Biochemist: The target is a NUDIX hydrolase from Thermomonosporaceae: MKIPFGVPRHARGRYGSLVARIWRRLGGRAQWRLARLRHQTFLVYAGGIVRDEKGRILLLRHRMWPAYRAWGLPGGYVNAGERLEDGVTREVREETSLEVSVTGPPLRLDSGFQHRIEAYFEALLVGGRLEIDAAEILEARWCALDALPDEMSPRLRTVIRALDLATG

The starting binder is a nanobody, numbered sequentially along its chain: QVQLQESGGGLVQAGGSLRLSCAASGSTSSIDTMGWYRQAPGKEREFVAAISRGGIIDYADSVKGRFTISRDNAKNTVYLQMNSLKPEDTAVYYCAVTLSDDPGKDYWGQGTQVTVSS

Predicted complex (target, then binder):
């Protein structure tokens, strides 16, 4: 039995019916707000492996990242009420003006520590003209999987490898 | 806070082998990916190999088939077995780790020298 907010564990049996009665009377909106206050919330990051017709992937060199690992995947945090796939599509458009289509379920979900979840999707280029957001992005490059830039974190390299293996 | 200690470098003849180790200590519960980079004199740092907590591995093309990365999650230690060494492998080898809760930040060791003589 889930014990609502504030009831000590040792008191569950004596207060369970009353607490449940009060909880049910709050209504769904109030219950949702209380749940959000009492449970950890997570930022959700959505990143994209965007492929061209030659199988190369899109990588971005970030202005604000350290130079030795400035290359990474397009992506960003997902907005409230936004589907994860739409987050990928929106971030790619914002960063590069490209239009992409997410082609399947996320191939990697990391339940990150410290309130972060990361979702990675494969996406296909379907349109648009590459125009980077120069405020955030120094350079965009289509890279063959056997020629990834060295200035990329080891984590991101294993993410890309895992998605390549899954999509085969 | 994560501290990295590399060991196992040295001088070896071409065709020889070395095994590098890197032990992580401190706040290690969030370590996700461990890996190796190298930097030869006058060159930029380059990727060598990486292994995720779940065992996904990536190698640079120049070392595939000669180097093997592995990790011992209980000891928070990553290894690089380097076989069939060539003079081109001469470099300072750096251990790197990425934390899952801060993927924009990597931790680096001090490096260990590997020298392969012809």

Where do they meet?

Structural biologist: The nanobody covers the target's Pro154, Arg155, Arg157, Thr158 and Arg161, a basic helical stretch, while CDR3 reaches target Arg69, Phe113 and Arg116. All structures and binding effects here are computed, not measured. Each candidate is compared with the template, the best design so far.

Biochemist: Take D32E, T33R and D101S. Binder Asp32 pairs with target Arg108 and Arg155, Thr33 rests on target Pro154 and Arg155, and Asp101 meets target Phe113 and Gln114. Is this candidate preferred?

Structural biologist: No, the template is predicted to bind better. No reliable pose emerges, though an arginine beside target Arg155 may be repelled.

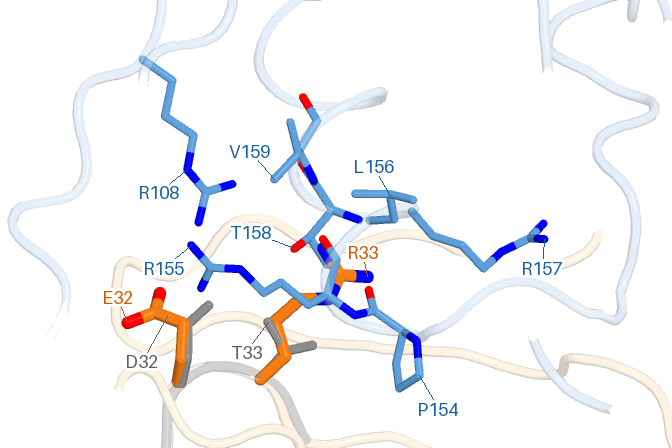
T33R and D32E on the template's pose near target Arg108 and Arg155, with old side chains gray, new ones orange and target residues blue. Dashes in these pictures mark polar contacts in a single prediction; some don't hold up in repeat predictions, and the text doesn't count them.

Biochemist: What is the effect of D32F, I56T and T98S? Besides Asp32, these replace Ile56, which lies against target Thr158, Arg161 and Ala162, and Thr98, against target Arg155.

Structural biologist: Unfavourable: predicted binding suffers. The new contacts are uncertain, but phenylalanine cannot form salt bridges, and the two smaller side chains probably pack less well.

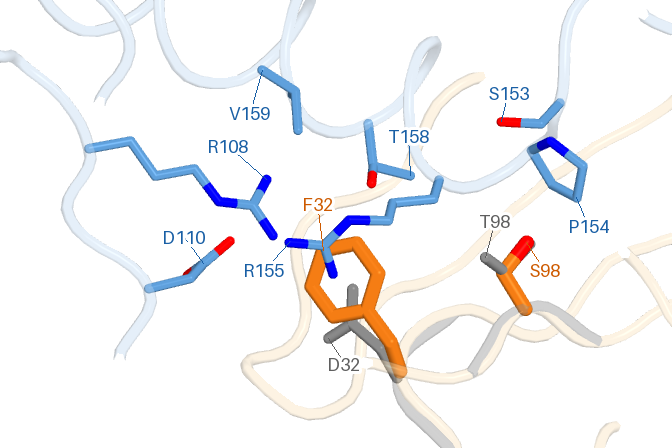
D32F and T98S on the template's pose, near target Arg108 and Arg155.

Biochemist: Do D32Y and D58H raise, lower or preserve binding? Both aspartates pair with target arginines, Asp58 with Arg157 and Arg161.

Structural biologist: They lower it in the prediction, leaving no dependable pose. Removing two acids plausibly weakens the attraction to this basic surface.

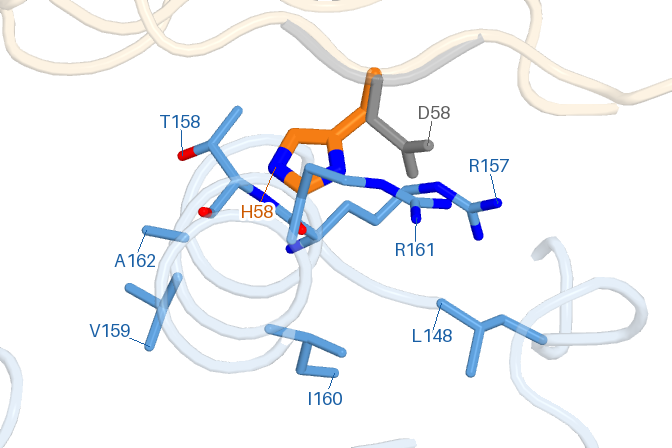
D58H on the template's pose, near target Arg157 and Arg161.

Biochemist: Would T33V with D101S strengthen binding? Thr33 hydrogen-bonds to target Thr158, and Asp101 touches the target's Phe113 loop.

Structural biologist: No, it is expected to weaken. Valine keeps threonine's shape without the hydroxyl, which may matter, but I have no trustworthy pose and cannot separate the mutations.

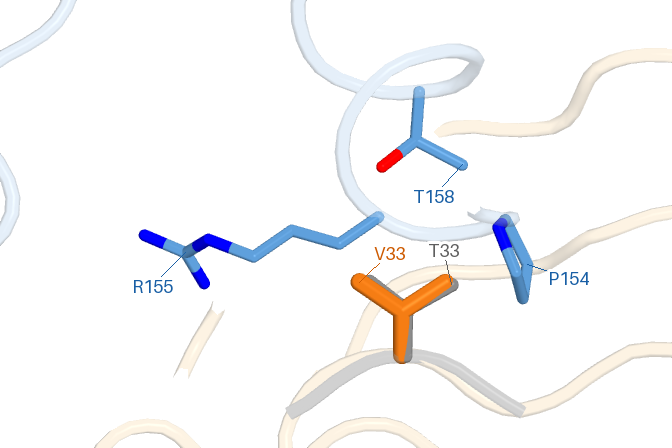
T33V on the template's pose, near target Pro154, Arg155 and Thr158.

Biochemist: D32Q alters that arginine-binding aspartate, and S52T a serine resting on target Thr158. Does the pair beat the template?

Structural biologist: No, the template has the better computed binding. The candidate's placement is unclear; glutamine lacks the charge, and threonine's extra methyl might crowd the helix.

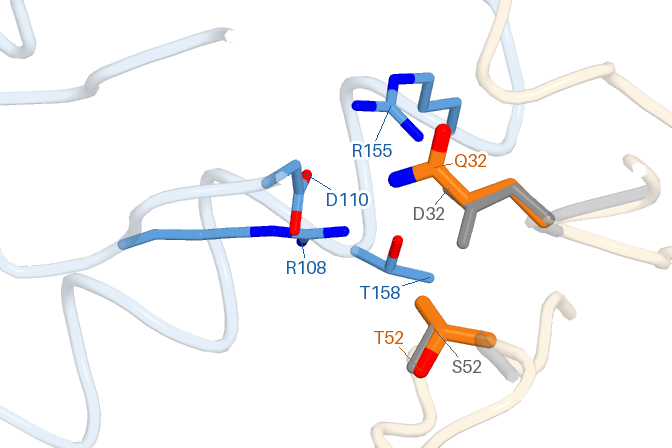
D32Q and S52T on the template's pose, near target Arg155 and Thr158.

Biochemist: How would you characterise G104D with K105Y in CDR3? Gly104's backbone hydrogen-bonds to target Arg69, which the binder's Lys105 only grazes.

Structural biologist: Favourable: predicted binding improves, and this becomes the template. Asp104 keeps the backbone bond and adds a salt bridge to target Arg116, while Tyr105 stays peripheral. Binder Pro103 gains contact with target Phe113, and binder Asp106 with target Tyr68. The new charge pair is a plausible cause, though the mutations come together.

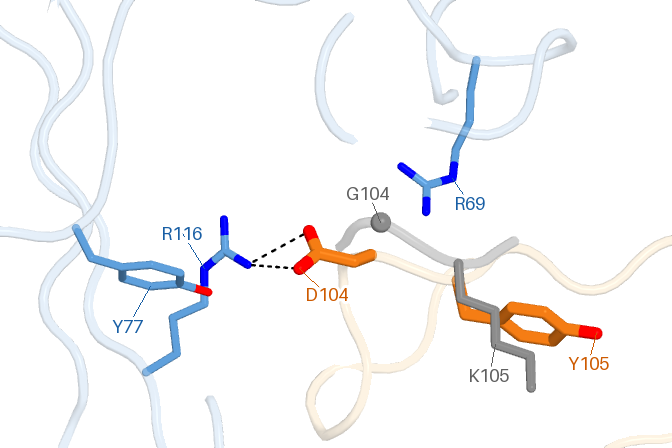
G104D and K105Y near target Arg69 and Arg116.

Biochemist: Which way do T33E and D106T move binding? Thr33 sits against target Pro154 and Arg155, and Asp106 against target Tyr68.

Structural biologist: They lower predicted binding sharply, and no convincing pose remains. Glutamate may be too long for position 33 despite its suitable charge, and threonine may disturb the contact with target Tyr68.

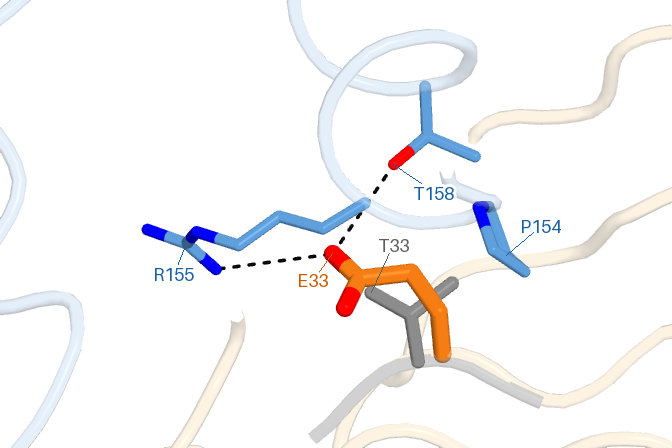
T33E near target Pro154, Arg155 and Thr158.

Biochemist: If the binder carried D32E and D106Y, would it hold more tightly? Asp32 now pairs with target Arg155, and Asp106 leans on target Tyr68.

Structural biologist: No, modelled binding is far weaker. The geometry is unresolved, but a longer acid could misalign the salt bridge, and tyrosine may not fit.

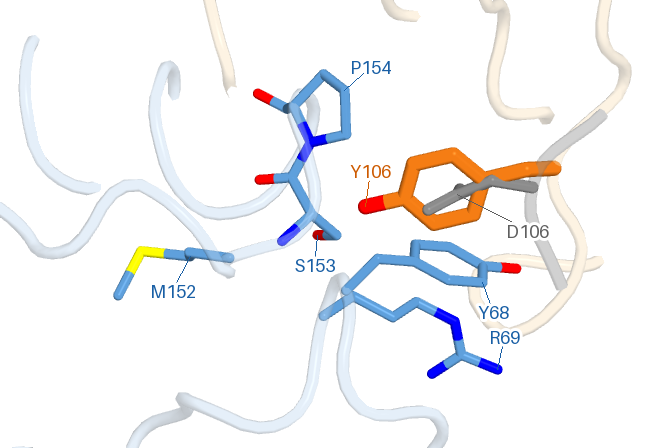
D106Y near target Tyr68, Arg69 and Ser153.

Biochemist: Would T33E, I56H and P103F be preferred? Thr33 and Ile56 lie on the target helix, and Pro103 against target Phe113 and Arg116.

Structural biologist: No, the prediction strongly favours the template. Without a credible pose, I can only suspect disrupted helix packing and a CDR3 loop missing proline's rigidity.

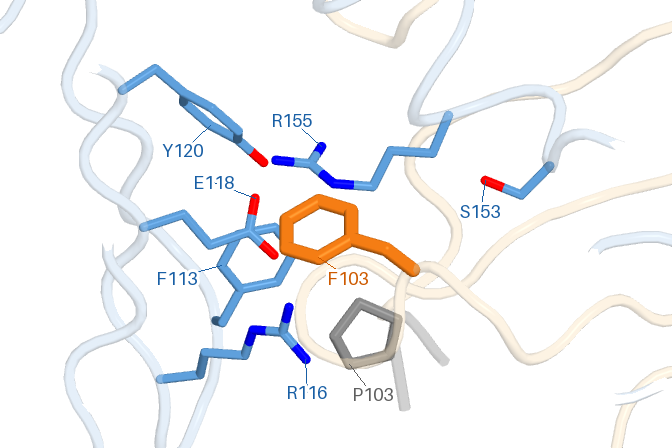
P103F on the template's pose, near target Phe113 and Arg116.

Biochemist: What do T33S and I56F do at those same two helix contacts?

Structural biologist: Computed binding suffers badly, and the new contacts cannot be assigned. Serine keeps the hydroxyl but loses a methyl, while phenylalanine adds bulk, so both sites may be sensitive to shape.

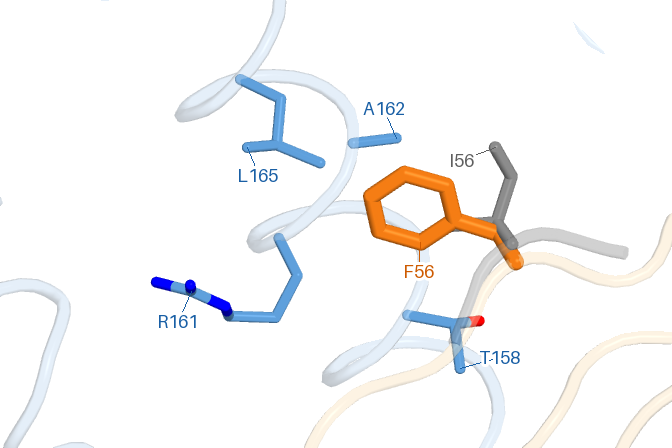
I56F near target Thr158, Arg161 and Ala162.

Biochemist: Do I51Y, S100Q and D104Q raise or lower binding? Ile51 skims target Thr158, Ser100 meets target Phe113, and Asp104 bonds to target Arg69 and Arg116.

Structural biologist: They lower it greatly in the model, with no settled pose. Glutamine cannot keep the salt bridge to target Arg116, and tyrosine at 51 might distort CDR2.

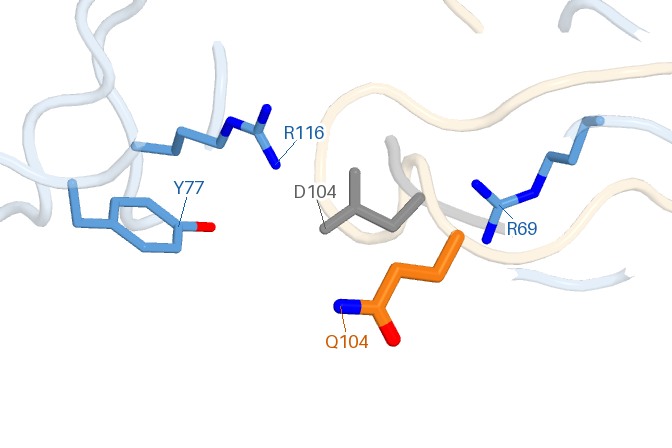
D104Q on the template's pose, near target Arg69 and Arg116.

Biochemist: Would binding strengthen with R53I, S100T and D101S? Arg53 has no lasting partner, Ser100 touches target Phe113, and Asp101 touches target Gln114.

Structural biologist: Yes, it is predicted to get much stronger, and all three enter the template. The contacts explain little: Ile53 has no stable partner either, and Thr100 and Ser101 only brush the target loop. Binder Phe47 gains a backbone hydrogen bond with target Asp150, and binder Pro103 trades target Arg116 for Arg155. Shedding a positive charge may help against a basic site.

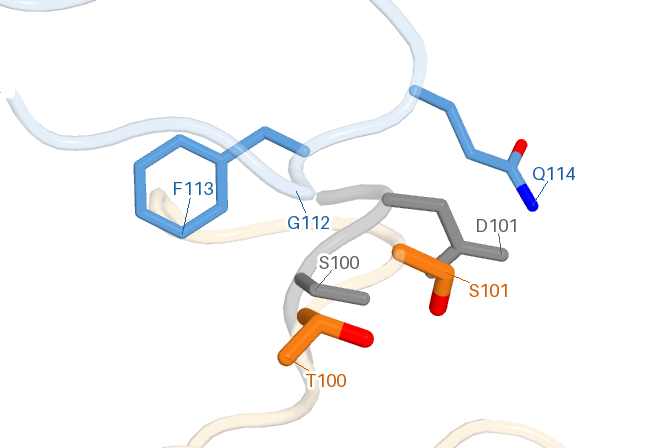
S100T and D101S near target Gly112, Phe113 and Gln114.

Biochemist: Is a candidate with T100L and Y105K preferred? Thr100 lightly touches the target's Phe113 loop, and Tyr105 has no consistent contact.

Structural biologist: Yes, it is predicted to bind better and becomes the template. Leu100 settles against target Gly112 and Phe113, plausibly burying more nonpolar surface, while Lys105 only grazes target Tyr68 and Arg69. Binder Thr98 gains a hydrogen bond to target Ser153, and binder Pro103 gains a backbone bond to target Arg69 while leaving Arg155.

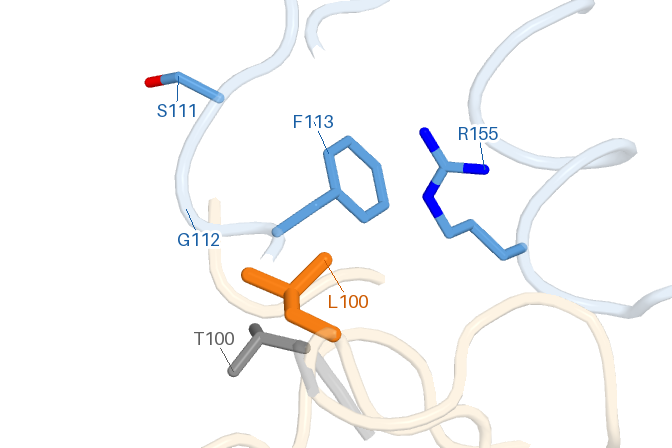
T100L near target Gly112 and Phe113.

Biochemist: What is the effect of I57F with K105Y? Ile57 hardly reaches target Arg161, and Lys105 has just those glancing contacts.

Structural biologist: Very unfavourable for predicted binding. Both rings remain marginal to the interface, and binder Phe47 loses its backbone bond with target Asp150, though other contacts form. That hardly explains so large a drop, and Tyr105 also appears in earlier improved candidates.

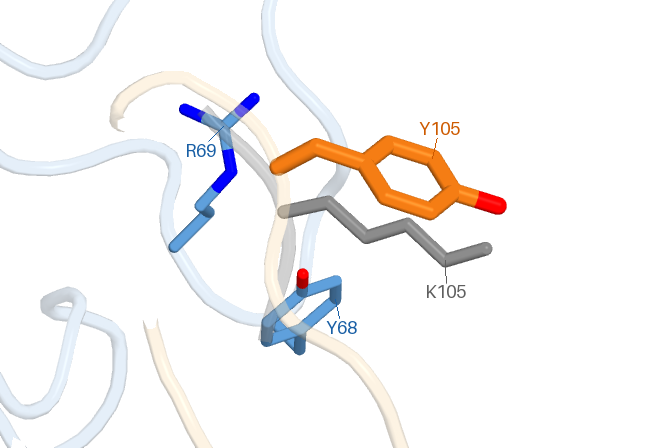
K105Y near target Tyr68 and Arg69.

Biochemist: Do D32K, I51L and I56L raise, lower or preserve binding? Asp32 now only brushes target Arg155, Ile51 skims target Thr158, and Ile56 still lies along the helix.

Structural biologist: They lower computed binding steeply, and the pose is undetermined. Lysine may be repelled by the target's arginines, and leucine's different branching may fit poorly.

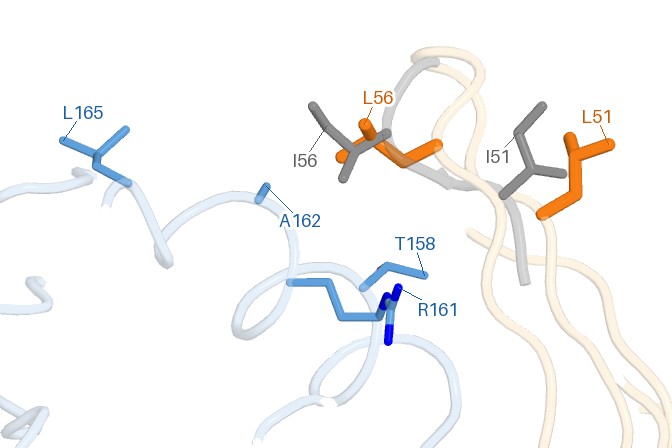
I56L and I51L near target Thr158, Arg161 and Ala162.

Biochemist: Would L100S, S101D and P103I tighten binding? Leu100 covers target Gly112 and Phe113, Ser101 grazes target Gln114, and Pro103 contacts target Arg69 and Phe113.

Structural biologist: No, predicted binding stays about the same, so the template stands. Ser100 and Asp101 touch the target only lightly, and binder Asp106 loses its salt bridge to target Arg69. Ile103 nestles against target Phe113 and Arg155, which perhaps compensates.

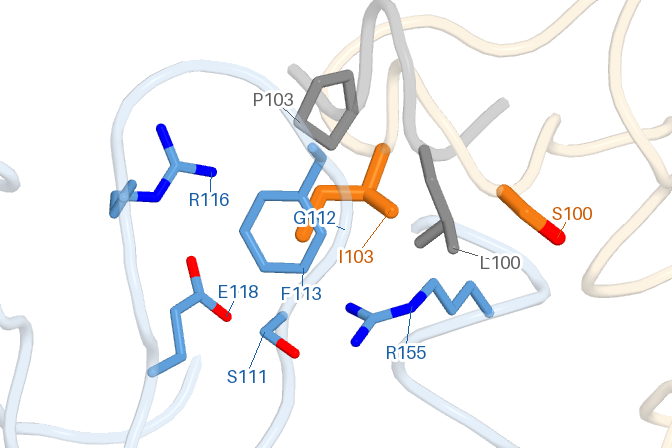
P103I and L100S near target Gly112, Phe113 and Arg155.

Biochemist: Would D58L, P103I and K105G be preferred? Asp58 bridges target Arg157 and Arg161, Pro103 meets target Arg69 and Phe113, and Lys105 is peripheral.

Structural biologist: No, the template is expected to bind far better. No reliable pose emerges. Since the previous candidate tolerates Ile103, I suspect the lost salt bridges or a loop loosened by glycine.

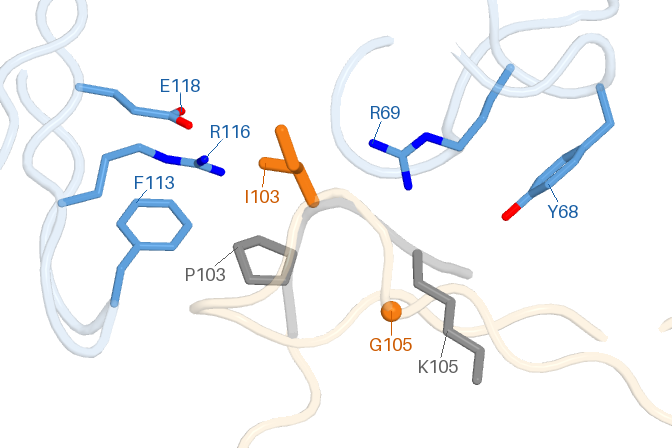
P103I and K105G on the template's pose, near target Arg69 and Phe113.

Biochemist: How do T33I and I56F affect binding? Thr33 contacts target Pro154 and Arg155, and Ile56 contacts target Thr158, Arg161 and Ala162.

Structural biologist: Modelled binding suffers greatly, with no clear placement. Candidates with smaller residues at these positions also lose, suggesting that exact fit matters more than added hydrophobic bulk.

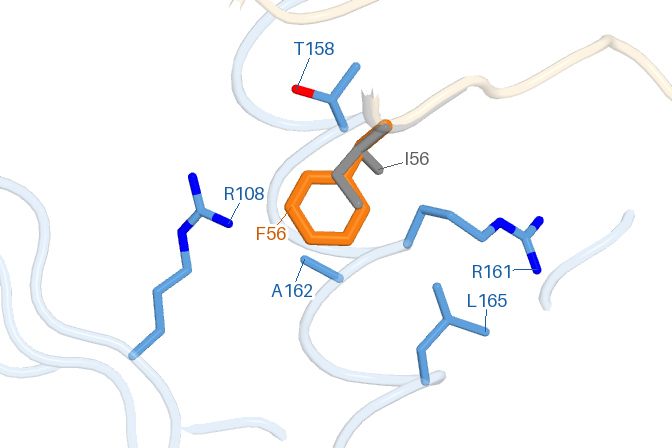
I56F on the template's pose, near target Thr158, Arg161 and Ala162.

Biochemist: Which design comes out best overall?

Structural biologist: The one carrying R53I, S100L, D101S and G104D, with Lys105 restored. Its interface is confidently modelled, and it is predicted to bind far better than the start: QVQLQESGGGLVQAGGSLRLSCAASGSTSSIDTMGWYRQAPGKEREFVAAISIGGIIDYADSVKGRFTISRDNAKNTVYLQMNSLKPEDTAVYYCAVTLLSDPDKDYWGQGTQVTVSS

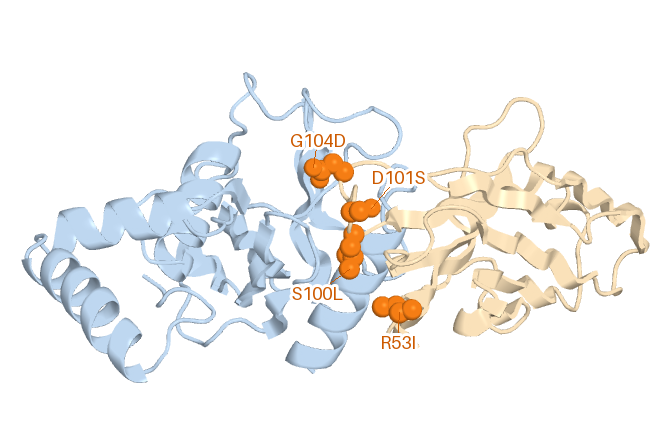
The final complex, with the target pale blue, the binder pale orange and side chains that differ from the start as orange spheres.

Biochemist: So what does this target want from a binder?

Structural biologist: The predictions favour well-placed acids: Asp58 for target Arg157 and Arg161, Asp104 for target Arg116, and Asp106 for target Arg69. They favour close packing on the helix by binder Thr33, Tyr37, Phe47, Ile56 and Thr98. Nonpolar binder residues such as Leu100 and Pro103 suit target Phe113, although that part of CDR3 allows some variation.

They argue against adding positive charge at binder positions 32 and 33, removing the acids at 58 and 104, or reshaping Thr33 and Ile56. Every candidate replacing Asp32 also fares worse, despite its faint final contact. Because the mutations always come in groups, each of these preferences remains an inference.